Designing a minibinder against a polyhydroxyalkanoic acid system protein

The target is a polyhydroxyalkanoic acid system protein from Gammaproteobacteria.

Target sequence: MAFRISLPGVTGALAGTGLHFLTAIQIESMSTIDIRSLHTLNHDAALIAADELAQDLAQKFAIDYGWDGDVIHFERPGVHGQIEVHDQRIEIRAHLGFLLIMLKPAIEQEIVRYLREHFGCDI

Starting binder sequence: SEARRRGLRRQWAEIQEAYRKEKRRLSAMERRLKAMGDAAAEELRVVRRALRDLDAENPSLAREFDRKLRQ

All structures and binding outcomes here are computed, and none is measured.

In the binder, Gln11 on the first helix packs against the target's Leu103, while Glu64 on the second grazes the target's Lys60, Phe61 and Ala62. Could changing both to Leu weaken the interaction? Unlikely; it is predicted to strengthen it greatly, making this variant the best design so far. Leu11 keeps the Leu103 contact, Leu64 has no steady partner, and the binder shifts, with its Ser60 and Leu61 losing contacts as others form. Leucine plausibly suits these partly nonpolar surroundings, but neither substitution can be credited alone.

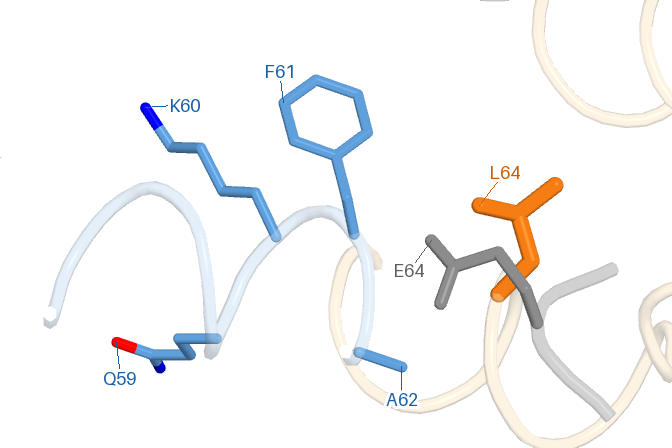
Glu64 to Leu near target Gln59, Lys60, Phe61 and Ala62, with the old side chain gray, the new one orange and target residues blue. Dashes in these pictures mark polar contacts in a single prediction; some don't hold up in repeat predictions, and the text doesn't count them.

The binder's Glu57, on the second helix, forms a salt bridge with target Arg4, lies along the Gly78 and Gly97 loops, and hydrogen-bonds to the backbone of Phe98, Leu99 and Leu100. Is binding preserved with Glu57 to Arg? No, predicted binding falls sharply, and no reliable pose emerges. A carboxylate can accept hydrogen bonds from backbone NH groups, which arginine's side chain probably cannot reproduce.

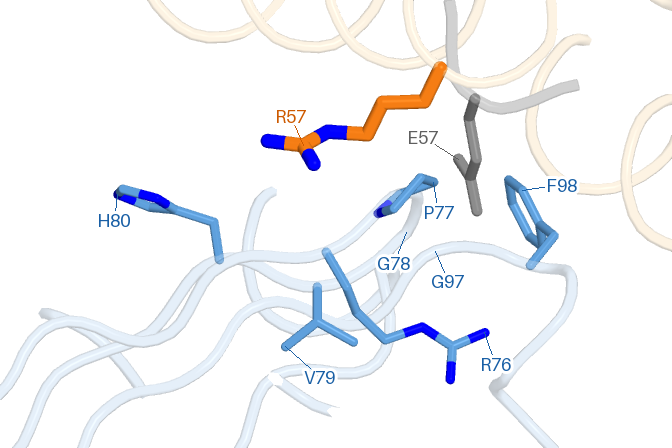
Glu57 to Arg beside target Arg76, Pro77, Gly78, Gly97 and Phe98.

Glu43, also on the binder's second helix, only brushes the target's Phe21. Does Glu43 to Asp improve, impair or maintain binding? It likely impairs it severely, leaving the complex without a dependable model. So faint a contact does not explain this, though aspartate favors helices less than glutamate does.

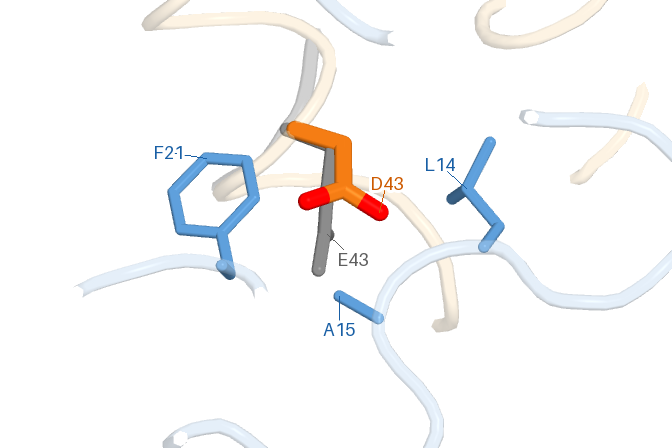
Glu43 to Asp, overlaid on the earlier pose, near target Leu14, Ala15 and Phe21.

Asn58, on the second helix, rests against the target's Leu99. What would you anticipate from Asn58 to Phe? The prediction is an improvement, and this variant becomes the best design so far. Phe58 also packs on Leu99, and a shift in pose restores the binder's Ser60 hydrogen bond to target Arg76 and its Leu61 contact with Leu99, while some other contacts lapse. An aromatic ring presumably covers a leucine better than a polar amide does.

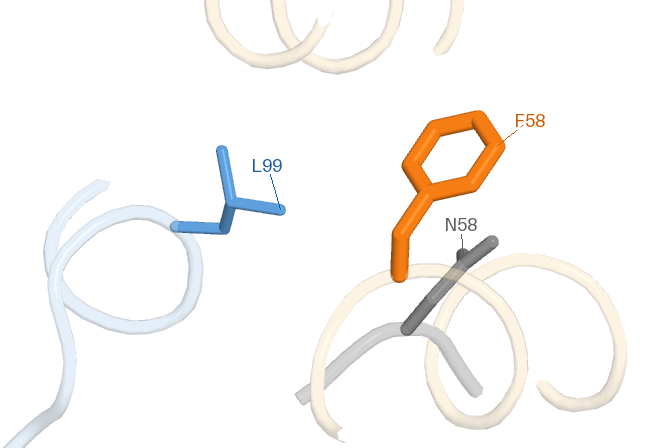
Asn58 to Phe beside target Leu99.

Glu14, on the binder's first helix, makes only glancing contact with the target's Met102. Could Glu14 to Ala weaken the interaction? Yes, it likely weakens it a great deal, and the binder finds no convincing placement. The contacts offer little explanation; the charge may matter in some way they do not show.

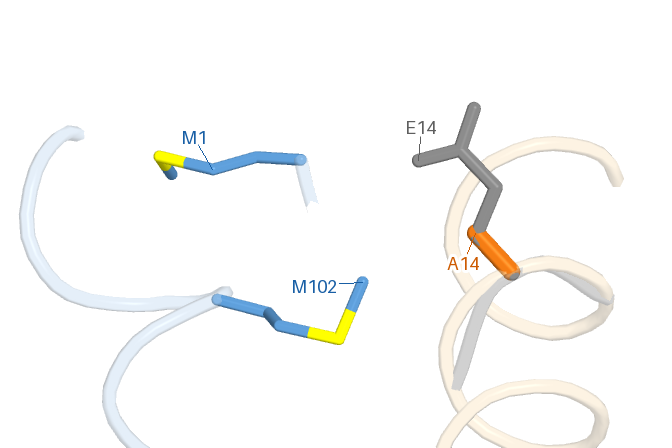
Glu14 to Ala, overlaid on the earlier pose, near target Met1 and Met102.

The binder's Leu54, on the second helix, sits against the target's Phe98 and Leu99. Is binding preserved with Leu54 to Tyr? No, it is predicted to be much reduced, with no trustworthy pose. A large, rigid ring with a polar tip may not fit the space that leucine fills.

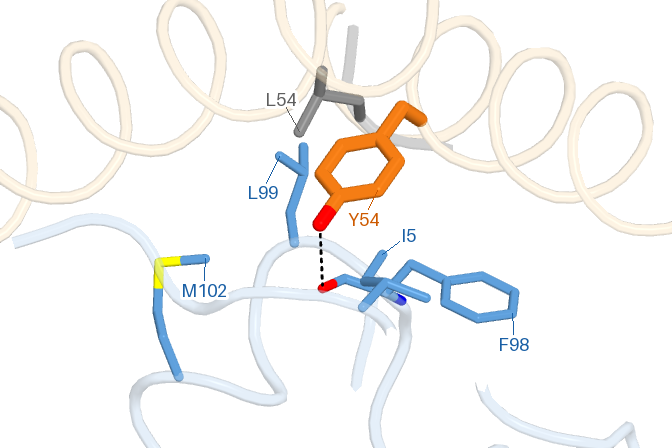
Leu54 to Tyr among target Ile5, Phe98, Leu99 and Met102.

Glu22 reaches from the first helix to pack on the target's Phe98. Would Glu22 to Met improve, impair or maintain binding? It likely impairs it greatly. Met22 still touches Phe98, but the binder moves, its Leu11 gaining contacts while its Glu57 loses hold of Gly78 and Leu100. Glutamate here may help set the pose that seats Glu57.

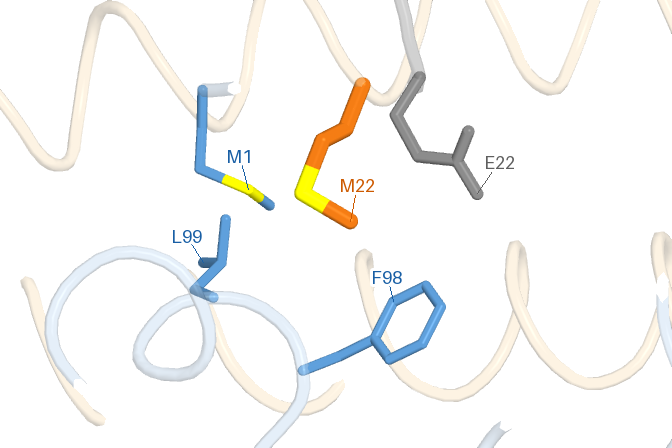
Glu22 to Met near target Met1, Phe98 and Leu99.

Back at the binder's Glu14, which skims the target's Met102, what would you anticipate from Glu14 to Met? A steep decline is predicted, and the pose cannot be settled. Since a long side chain fares as poorly as alanine, the missing ingredient is probably the carboxylate rather than length.

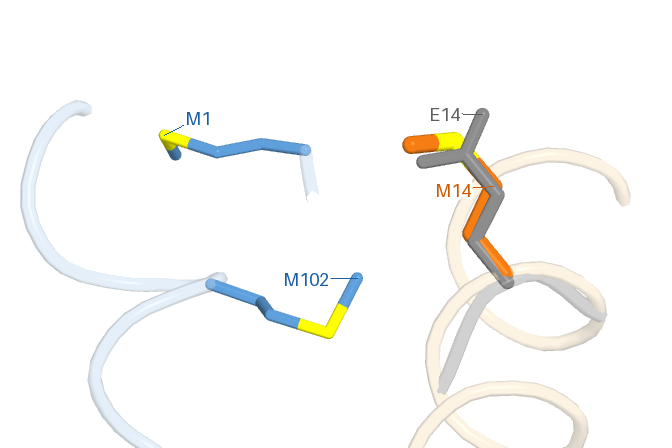
Glu14 to Met, overlaid on the earlier pose, near target Met1 and Met102.

Val46, on the binder's second helix, packs against the target's Leu7. Could Val46 to Glu weaken the interaction? Unlikely; it should strengthen it according to the prediction, and this variant is now the best design so far. Glu46 has no lasting target contact, and the binder's Glu43 leaves target Val10 as the pose shifts. Lost contacts do not explain a gain, but glutamate may stabilize the helix or discourage a competing placement.

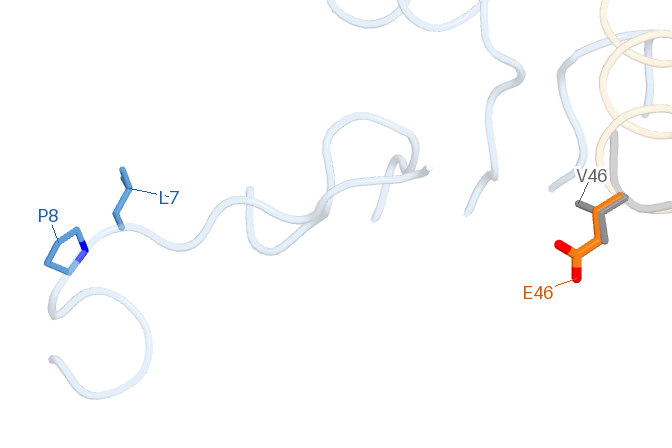
Val46 to Glu near target Leu7 and Pro8.

The binder's Glu14 still lies at the fringe of Met102, and its Glu57 still bonds to the target backbone from Phe98 to Leu100. Is binding preserved when both change to Lys? No, modelled binding drops heavily, and no credible pose remains. Either charge reversal could be responsible, since each position has already proved sensitive alone, and lysine, like arginine, is unsuited to accepting backbone hydrogen bonds.

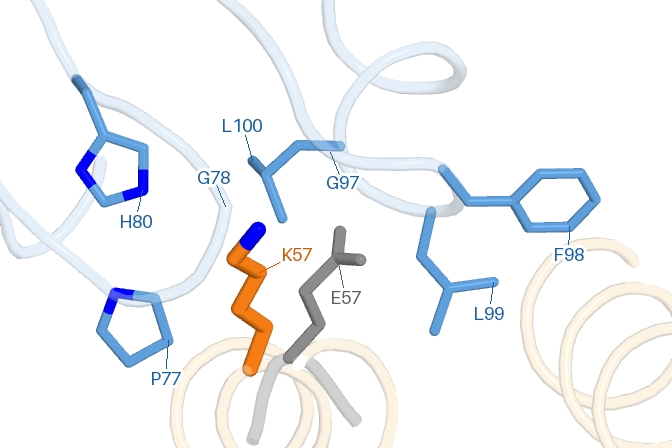
Glu57 to Lys, overlaid on the earlier pose, beside target Gly78, Gly97, Phe98, Leu99 and Leu100.

Leu61, on the binder's second helix, nestles against the target's Leu99, Leu100 and Leu103. Does Leu61 to Tyr improve, impair or maintain binding? It likely impairs it badly, and the binder's position becomes uncertain. As at position 54, tyrosine is probably too bulky or too polar for a snug hydrophobic site.

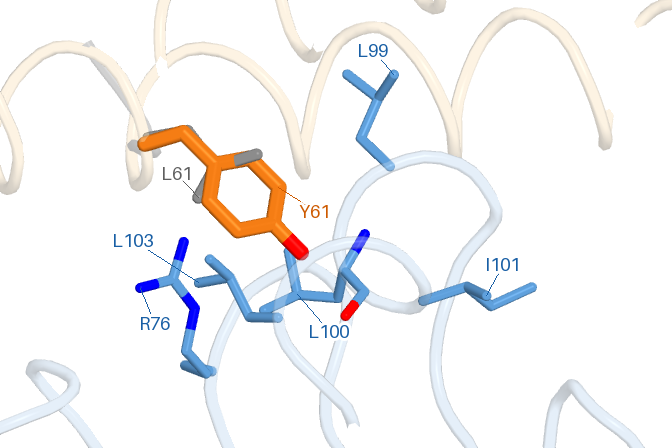
Leu61 to Tyr among target Arg76, Leu99, Leu100 and Leu103.

Leu8, on the binder's first helix, has no regular target contact, while Phe58 covers the target's Leu99. What would you anticipate from Leu8 to Ile together with Phe58 to Asn? A large decline is predicted, without a reliable pose. Giving up the ring presumably costs something, but earlier designs docked with Asn58, so isoleucine, a poorer helix former, may share the blame.

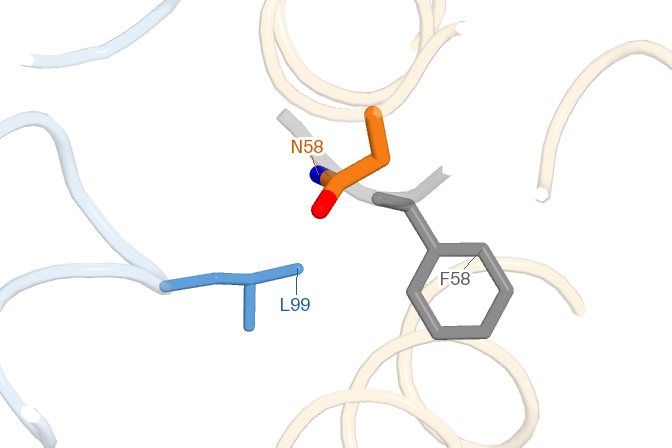
Phe58 to Asn beside target Leu99.

The small Ala18, on the binder's first helix, just reaches the target's Phe98, Leu99 and Met102. Could Ala18 to Leu weaken the interaction? Yes, it likely weakens it, although Leu18 packs against those same residues more fully. The contacts alone do not account for the loss; perhaps the extra bulk crowds an already close fit.

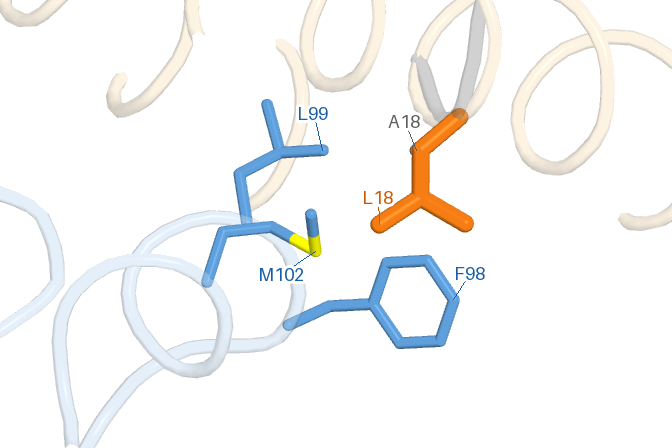
Ala18 to Leu, with the old binder overlaid on the new pose, beside target Phe98, Leu99 and Met102.

The binder's Glu22 leans on the target's Phe98, and Ala56 on its second helix lightly touches the target's Pro77. Is binding preserved with Glu22 to Leu plus Ala56 to Tyr? No, it is predicted to be far weaker, and no clear pose is found. Losing the glutamate may hurt, as it did with methionine, or tyrosine may crowd the loop; this variant cannot separate the two.

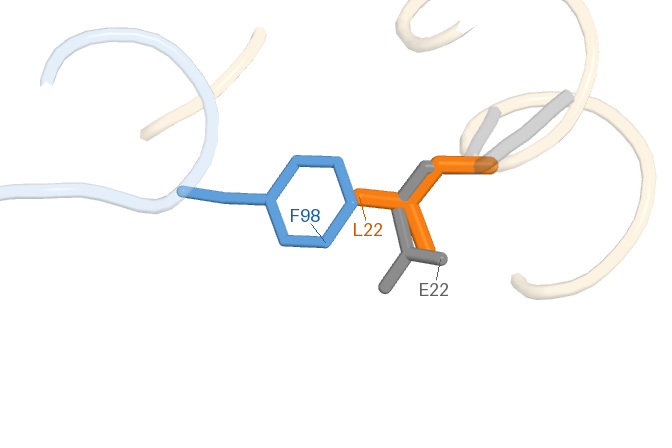
Glu22 to Leu, overlaid on the earlier pose, beside target Phe98.

The binder's Glu22 and Leu54 both meet the target's Phe98, and Leu54 also meets Leu99. Would Glu22 to Leu with Leu54 to Met improve, impair or maintain binding? The pair likely impairs it greatly. Met54 keeps leucine's partners, but Leu22 hardly reaches the target, and the shifted binder's Glu57 again loses Gly78 and Leu100. The resemblance to Glu22 to Met points toward position 22, without clearing Met54.

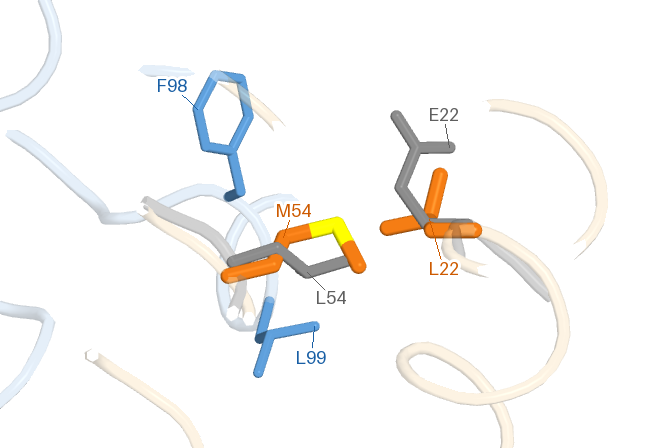
Leu54 to Met and Glu22 to Leu, with the old binder overlaid on the new pose, beside target Phe98 and Leu99.

Ile15, on the binder's first helix, packs against the target's Leu99 and Met102. What would you anticipate from Ile15 to Tyr? The prediction is a major decline. Tyr15 keeps those partners and adds Leu103, but the binder's Phe65 loses Leu103, its Glu57 stops packing on Leu100, and its Arg67 loses a hydrogen bond to Gln59. The larger ring seems to make its contacts at the second helix's expense.

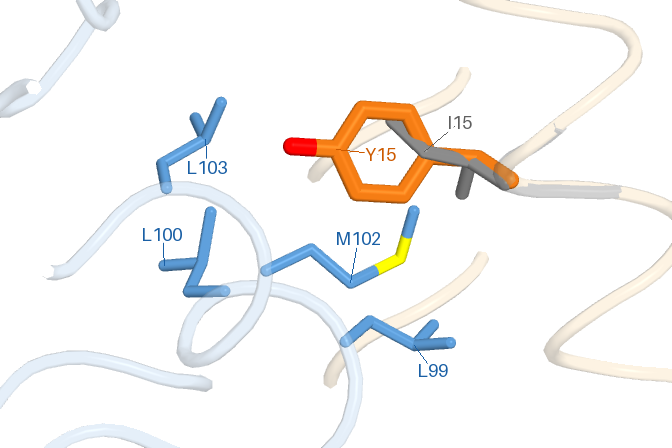
Ile15 to Tyr among target Leu99, Leu100, Met102 and Leu103.

Arg67, near the end of the binder's second helix, hydrogen-bonds to the backbone of the target's Gln59. Could Arg67 to Tyr weaken the interaction? Unlikely; predicted binding stays similar, and the best design so far is retained. Tyr67 makes no steady contact, which suggests that this peripheral hydrogen bond contributes little.

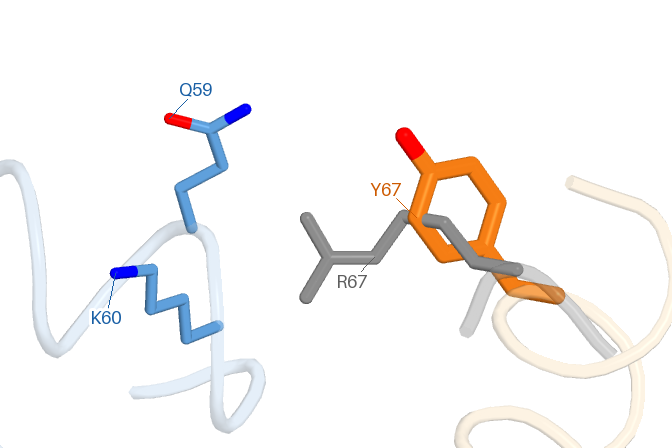
Arg67 to Tyr near target Gln59 and Lys60.

The best design overall carries Gln11 to Leu, Val46 to Glu, Asn58 to Phe and Glu64 to Leu. It is predicted to bind far better than the starting design, with a confidently modelled interface.

Final binder sequence: SEARRRGLRRLWAEIQEAYRKEKRRLSAMERRLKAMGDAAAEELREVRRALRDLDAEFPSLARLFDRKLRQ

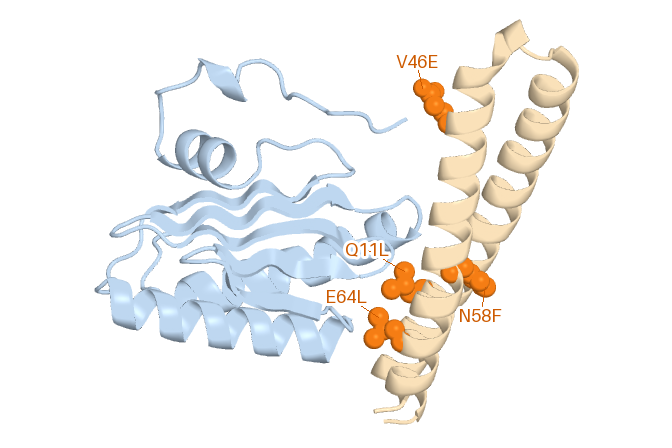
The final complex, with the target pale blue, the binder pale orange and side chains that differ from the start as orange spheres.

What, then, does this target want? The predictions favor hydrophobic cover for its Phe98, Leu99, Leu100, Met102 and Leu103: aliphatic side chains at binder positions 15, 54 and 61, and phenylalanine at 58, with Tyr19 and Phe65 adding to the packing. They also favor glutamate at 57, bonded to the target backbone from Phe98 to Leu100, and at 22, beside Phe98. Leucines at 11 and 64 are favored as a pair, with Leu64 meeting target Phe61 in the final model. At the edges, the binder's Ser60 bonds to target Arg76 and its Lys68 to the backbone of Lys60, while Arg67 appears replaceable.

The predictions argue against a positive charge at 57, tyrosine at 15, 54 or 61, leucine in place of the small Ala18, and nonpolar replacements for Glu22. They also favor glutamate at 14, 43 and 46, although these residues have little or no contact with the target, so a position that looks idle is not necessarily free to change.